# Side-chain swaps in a nanobody against a Vibrio protein

The target is the cyanophage outer membrane protein-like beta-barrel domain-containing protein from Vibrio.

Target sequence: MIKTISLASVLLFSSVAMAGLSGPYATVSSNSTMTGGSYASKDAALQVGRNMIMDVNGMSSIELSRNVRWDTNDQVDITSFELLNSQVALQEIVTSEGAIAYQPVISVSYEYRARDRD

Starting nanobody binder, numbered sequentially along the chain: DVQLVESGGGLVQPGGSLRLSCAASGFTLRNYLMGWFRQAPGKEREFIGSIIPRSDTTFYAVSEKGRFTISRDNSKNTLYLQMNSLRPEDTAVYYCAAAEGMFDSGEYDYWGQGTLVTVSS

Backbone model:
């Protein structure tokens, strides 16, 4: 009596586990940003931004996958990450002292492949 | 287990210099976005600056006019904050932190317990 239940439970449990992956891989596009500090001059902000862009452009797929926050329950292929675009823009802010400061904002767009885990 | 342990804090006179250390264990810090923060009594925690993974590129959020410099020694798995021309306003508890990725890192994932720096005559 107990043996029949345990075998059926194992098969049902295995079927549920096998059904955790569904469908083919699909391309997902996303974007991310970061800021590179705050500077009194545009030239200083741009120099930092250029250095950050160079570092991002040199990333492998694995490195890119570790440096963007792709928060999903899907199964992700970390070897499929591809940088589509990267750019720096300056954000102008006014400090609490009333001074103008410049922040380099790095924006990236990227894609990767994923499939439904459930 | 991931740990970050700051050291090097203490009492220093205005105009002086101090180097803080942050020793990492349980992970290789060169693979993380590493940052320094501080919190003065009665104030919100303030971002100081960061160093980018696998790179010597640093960036800073404060208008300290280049008084602070972040560096990393990969052979010692240690992050540094060199602070020069210290002022009483720099009195705070200083924290190092690590984020698993450099983009969208409004949150750092790991934190040290902090080291106190007091700048006073």
């Amino acid at each position: 009596m107990i043996k029949t239940i345990s075998l059926a439970s194992v098969l049902l449990f295995s079927s549920v586990a096998m059904a955790g992956l569904s469908g083919p891989y699909a391309t997902v596009s996303s974007n991310s940003t970061m800021t590179g500090g705050s500077y009194a001059s545009k030239d200083a902000a741009l120099q930092v931004g250029r250095n950050m862009i160079m570092d991002v452009n040199g990333m492998s797929s694995i490195e890119l996958s570790r440096n963007v926050r792709w928060d999903t329950n899907d199964q992700v292929d970390i070897t499929s990450f591809e940088l589509l675009n990267s750019q720096v823009a300056l954000q102008e802010i006014v400090t609490s002292e009333g001074a103008i400061a410049y922040q380099p904002v790095i924006s990236v767009s990227y894609e990767y492949r994923a499939r439904d885990r459930d | 287990d991931v740990q970050l342990v700051e050291s090097g804090g203490g009492l220093v006179q205005p105009g002086g210099s101090l180097r803080l250390s942050c020793a990492a264990s349980g992970f290789t810090l060169r693979n993380y976005l590493m940052g320094w923060f501080r919190q003065a009594p009665g104030k919100e925690r303030e971002f100081i600056g960061s160093i980018i993974p696998r790179s010597d590129t640093t960036f800073y959020a404060v208008s300290e006019k280049g008084r602070f410099t972040i560096s990393r020694d990969n052979s010692k798995n240690t992050l540094y904050l060199q602070m020069n021309s210290l002022r009483p306003e720099d009195t705070a508890v200083y924290y190092c932190a690590a984020a698993e990725g450099m983009f969208d890192s409004g949150e750092y994932d790991y934190w040290g317990q902090g080291t106190l720096v007091t700048v006073s005559s």

All structures and binding changes here are computed predictions, not laboratory measurements.

## Round 1

Does the binder bind the target better with M102N+F103I?

Prediction: No, far worse than the starting design, which remains the baseline. In the binder's CDR3 loop, M102 rests against target M34 and N67, while F103 nestles among target S32, T33, M34, V56, N67, V68, I106 and V108. The variant has no reliable bound pose. Making one side chain polar and shrinking the other probably leaves this largely hydrophobic patch poorly filled.

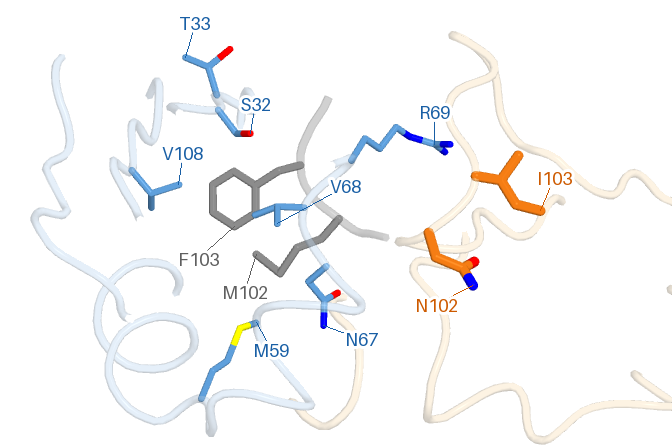
M102N+F103I laid onto the baseline pose near target S32, N67 and V108, with old side chains gray, new ones orange and target residues blue. Throughout, dashed lines are the polar contacts of just the one model drawn; some don't hold up in repeat predictions, and the text doesn't count them.

## Round 2

Can you tell whether F59I+F103I improves or worsens binding?

Prediction: It worsens it greatly. Binder F59, in CDR2, lies across target M34, G36, G37 and M52, so these swaps remove two rings that both touch target M34. The new contacts are uncertain, but branched isoleucine may be a poor substitute for a broad, flat face.

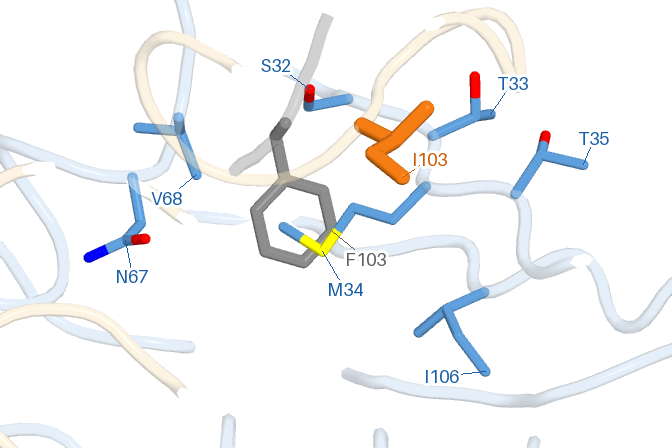
F103I with target T33, M34, V68 and I106.

## Round 3

How would P53W+F103L change the interaction with the target?

Prediction: It would weaken it. Binder P53, in CDR2, only grazes target N67, and neither new side chain can be placed with confidence. Leucine keeps binder position 103 hydrophobic but gives up the ring. The loss is milder than in the earlier rounds, though either swap could account for that.

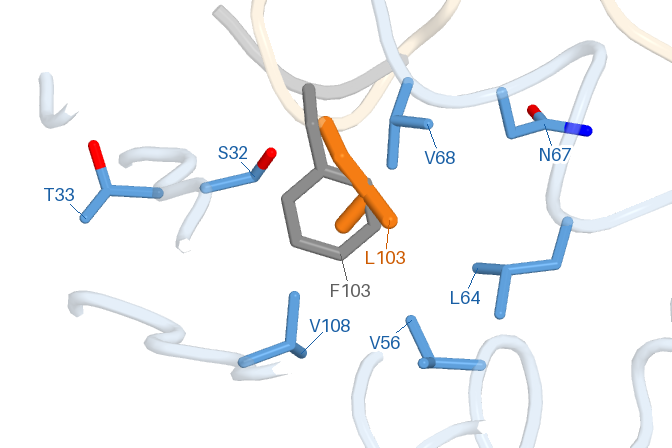
F103L with target V56, L64, V68 and V108.

## Round 4

Is G101D+M102T likely to hurt the interaction?

Prediction: Yes, it likely hurts it badly. Binder G101 sits at the edge of target R66, N67 and R69, where an aspartate might seem well matched to the arginines. No dependable pose emerges, however. Threonine may be too short to replace methionine's packing, or the loop may tolerate aspartate poorly.

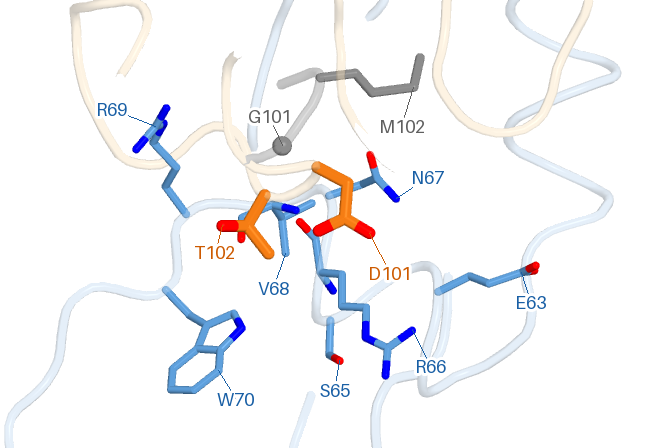
G101D+M102T laid onto the baseline pose near target R66, N67 and R69.

## Round 5

Up, down, or flat: binding after L29I+M102L?

Prediction: Down, sharply. Binder L29, in CDR1, has no lasting contact with the target, so suspicion falls on losing the methionine beside target M34 and N67. Leucine is similarly hydrophobic, but shorter and branched. The variant's placement is unresolved, and an indirect effect of L29I remains possible.

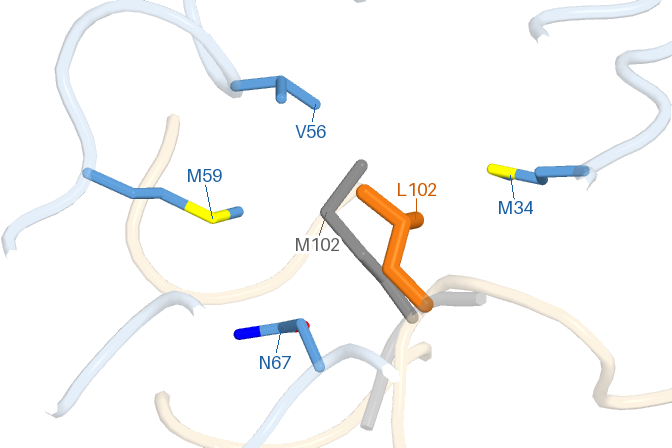
M102L with target M34, V56, M59 and N67.

## Round 6

Does the binder bind better with E100W+F103M?

Prediction: No, much worse. Binder E100, in CDR3, only brushes target R66 and R69, whereas F103 is closely surrounded by target residues. The variant does not dock convincingly. A flexible methionine may fail to fill the ring's space, and the bulky tryptophan could add a cost of its own.

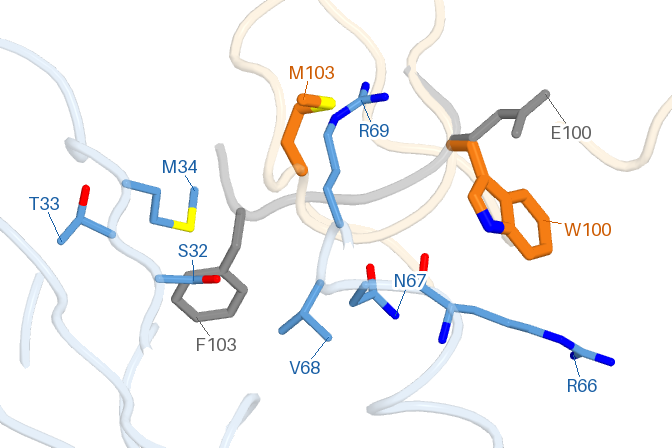
E100W+F103M laid onto the baseline pose near target M34, R66 and R69.

## Round 7

Does P53Y+F103Q improve or worsen binding to the target?

Prediction: It worsens it severely. In the old pose, glutamine would bring a polar amide toward target V56, I106 and V108, whose side chains offer no hydrogen bonds. Losing the binder's proline could also loosen CDR2. Both explanations are inferences, since the new pose is uncertain.

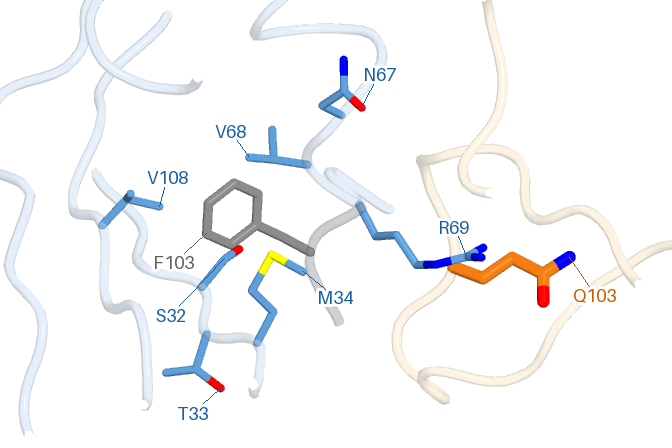
F103Q laid onto the baseline pose near target M34, V68 and V108.

## Round 8

How would M102Y+F103W change the interaction?

Prediction: It would weaken it greatly. Both swaps add bulk where the binder already fits against target M34 and N67, and no trustworthy complex results. Crowding is a plausible cause, perhaps disturbing the backbone hydrogen bonds that both original residues make with target N67.

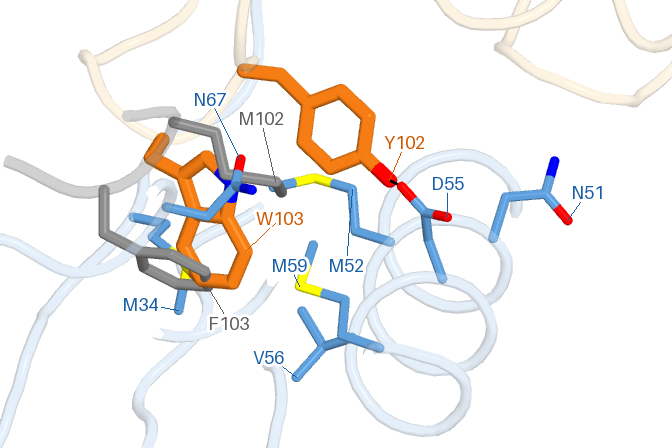
M102Y+F103W with target M34, M52, V56 and N67.

## Round 9

Could you say whether I52S+S105T is likely to hurt the interaction?

Prediction: Yes, it likely hurts it a great deal. Binder I52, in CDR2, leans on target M52, while binder S105, in CDR3, makes no consistent contact. The variant cannot be positioned reliably. Trading a hydrophobic contact for a small polar serine is the likelier cause, though the swaps are not tested separately.

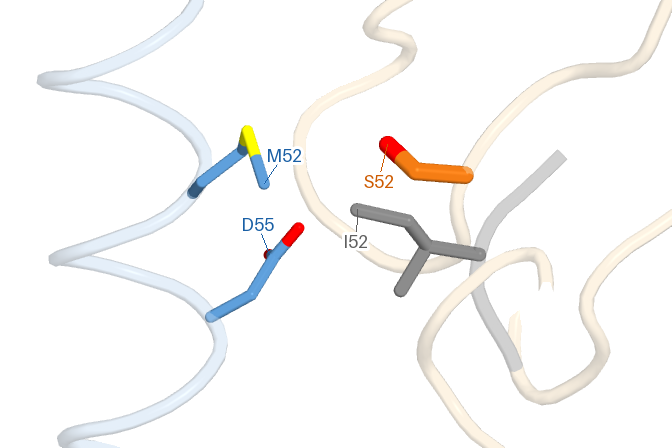
I52S with target M52 and D55.

## Round 10

Up, down, or flat: binding after T28A+G101Q?

Prediction: Up, and this variant becomes the baseline. Where glycine only skimmed the surface, binder Q101 packs against target N67 and R69. Binder position 28, in CDR1, has no steady contact before or after. Elsewhere, binder D109 loses its salt bridge to target R69, and binder R54 no longer sits close to the like-charged target R66. Added packing or reduced repulsion could explain the gain, but T28A may contribute indirectly.

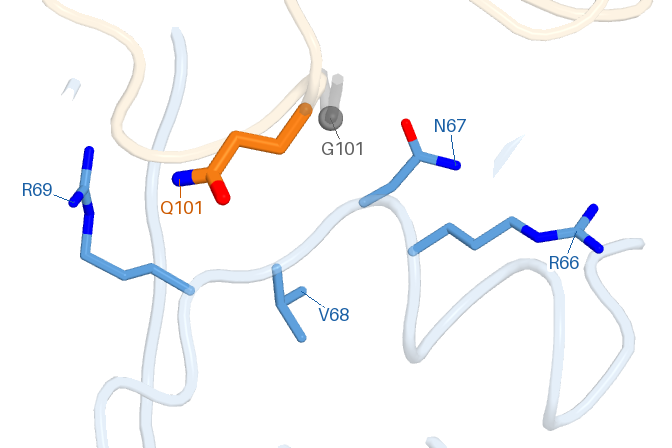
G101Q with target R66, N67, V68 and R69.

## Round 11

Does the binder bind the target better with R54H+F103L?

Prediction: No, far worse. Binder R54, in CDR2, forms a salt bridge with target E63 that a shorter, mostly neutral histidine is unlikely to keep. Leucine again removes the binder's F103 ring. With no credible new pose, the loss cannot be divided between them.

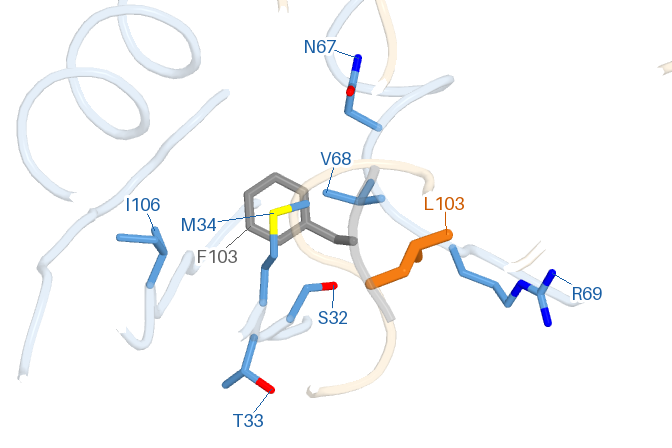
F103L with target T33, M34, V68 and I106.

## Round 12

Can you tell whether Q101G+D104H improves or worsens binding?

Prediction: It improves it, and both swaps join T28A in the baseline. Binder D104 hydrogen-bonded to target S32 and the backbone of T33. H104 instead bonds to the backbone of target V68 and lies against R69. Binder E107 gains a salt bridge to target R69, and binder M102 gains packing on target M52 and V56.

These gains appear to outweigh several losses. The restored glycine gives up glutamine's packing, binder I52 and R54 stop packing on target M52 and E63 respectively, and binder M102 loses its backbone-to-backbone bond with target N67. Glutamine at binder position 101 is evidently dispensable when histidine occupies 104.

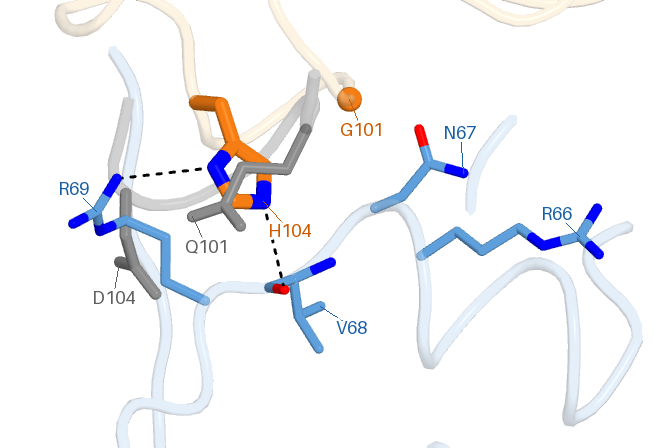
Q101G+D104H near target R66, N67, V68 and R69, with the old binder laid onto the new pose.

## Round 13

How would S55N+T57E change the interaction with the target?

Prediction: It would weaken it sharply. Binder S55 and T57, in CDR2, both hydrogen-bond to target D55, and T57 also touches target N51. The new arrangement is unclear, but glutamate would bring a negative charge toward that aspartate, and asparagine may not reproduce serine's bonding geometry.

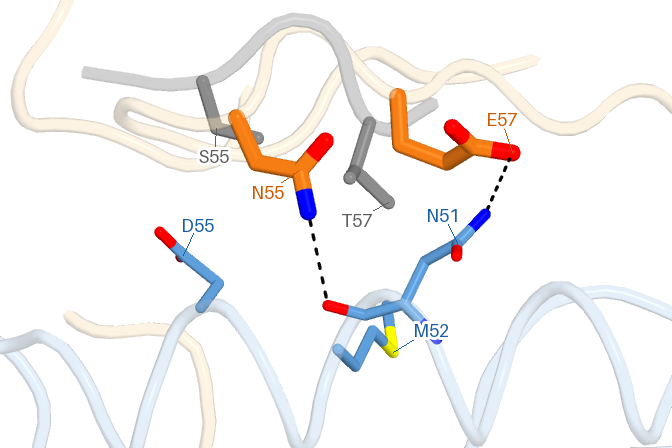
S55N+T57E with target N51, M52 and D55.

## Round 14

Is R54N+E100R likely to hurt the interaction?

Prediction: No, it should actually help, and the baseline takes on both swaps. Binder R54 had a salt bridge to target E63 but was again close to the positive target R66. Neutral N54 gives up both the attraction and the repulsion, and hardly reaches target E63. Binder position 100 only grazes target R66 with either residue. Relief of repulsion at 54 is possible, but the contacts do not clearly explain the gain.

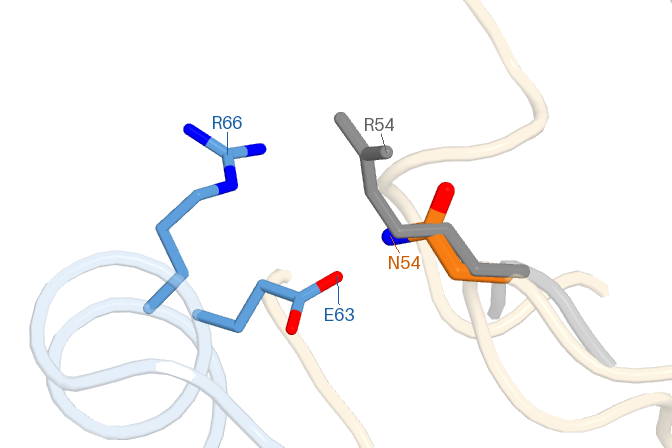
R54N with target E63 and R66.

## Round 15

Up, down, or flat: binding after M102I+E107P?

Prediction: Down, by a wide margin. Binder I102 keeps methionine's contacts with target M34 and N67 but no longer packs against target M52. Proline at binder position 107 removes the salt bridge to target R69 and may also constrain CDR3. The shorter reach and the lost charge pair could both matter.

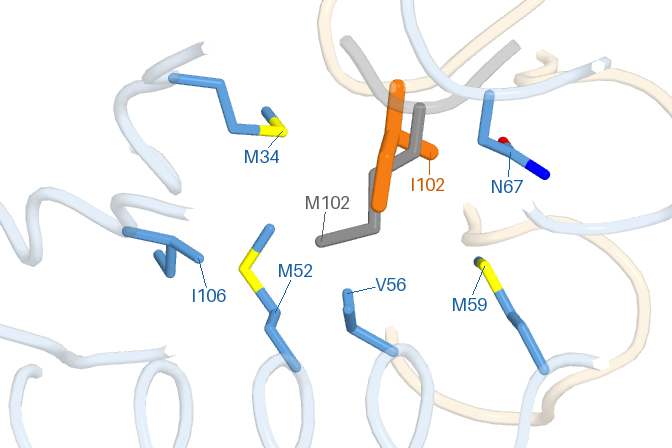
M102I with target M34, M52, V56 and N67.

## Round 16

Does the binder bind better with I52Y+M102S?

Prediction: No, much worse. In this baseline, binder I52 rests on target M52 and D55, while binder M102 spans target M34, M52 and N67. No firm pose is found for the variant. Tyrosine may crowd one side of target M52 while serine leaves a gap on another.

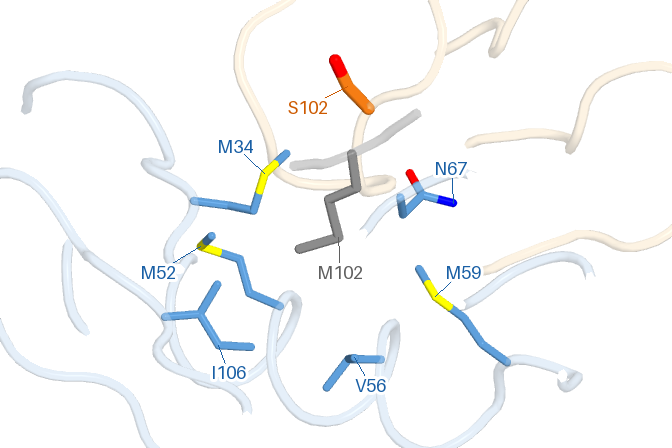
M102S with target M34, M52, V56 and N67.

## Round 17

Does T57W+R100E improve or worsen binding?

Prediction: It worsens it greatly. Tryptophan replaces the small binder threonine that touches target N51 and bonds to target D55, while R100E restores the starting residue at the rim of the interface. The variant's contacts are uncertain. Excess bulk and a missing hydroxyl at 57 seem the likelier problem, though the charge reversal may contribute.

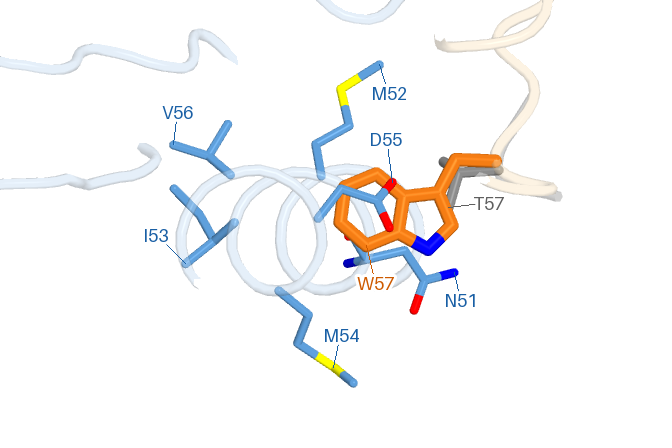
T57W laid onto the baseline pose near target N51, M52 and D55.

## Round 18

How would N31D+M102L change the interaction?

Prediction: It would weaken it severely. Binder N31, in CDR1, has a backbone hydrogen bond with target R66, whereas D31 makes no steady contact. Binder L102 retains its packing on target M34 and its backbone bond to N67, but stops packing on target M52 and N67. Binder I52 also loses its contact with target D55, and binder E107 its salt bridge to target R69. The pair seems to loosen all three CDR loops' hold on the target.

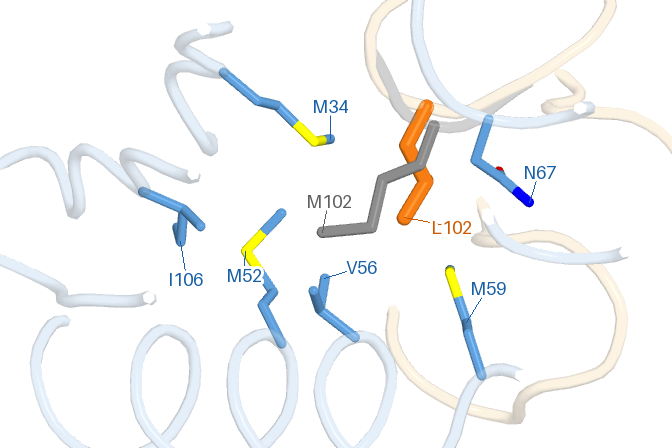
M102L with target M34, M52, V56 and N67.

## What the predictions favor

The best design of the series is the baseline from round 14, which carries T28A+R54N+E100R+D104H relative to the start. It is predicted to bind far better than the starting design, and its interface is modelled with confidence.

Final sequence: DVQLVESGGGLVQPGGSLRLSCAASGFALRNYLMGWFRQAPGKEREFIGSIIPNSDTTFYAVSEKGRFTISRDNSKNTLYLQMNSLRPEDTAVYYCAAARGMFHSGEYDYWGQGTLVTVSS

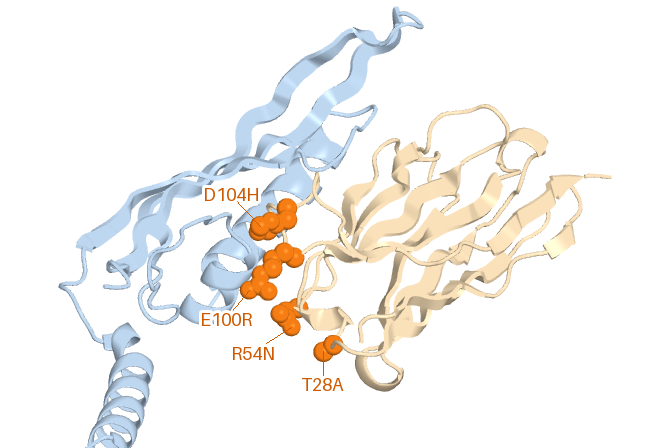
The whole final complex, with the target pale blue, the binder pale orange and the side chains that differ from the start as orange spheres.

The predictions favor a hydrophobic center built on binder M102 and F103. The long, unbranched methionine reaches target M34, M52 and N67, and the phenyl ring sits among target M34, V56, V68, I106 and V108. Every variant that alters either position fares worse, whether the replacement is smaller, larger, polar or branched, although each also carries a second swap.

In CDR2, they favor hydrophobic I52 and aromatic F59 around target M52, with the binder's small hydroxyl residues S55 and T57 bonding to target D55. Binder Y60, in the framework, adds backbone hydrogen bonds with target S38 and Y39.

Along target R66 to R69, the favored binder has N31 bonding with R66, H104 against V68 and R69, and acidic E107 paired with R69. Binder N54 and R100 are favored as a pair, so a salt bridge to target E63 appears unnecessary.

The swaps to avoid, on these predictions, are those that reshape binder 102 or 103, strip hydrophobic packing from 52 or 59, put bulk or negative charge beside target D55, or remove the acidic partner of target R69.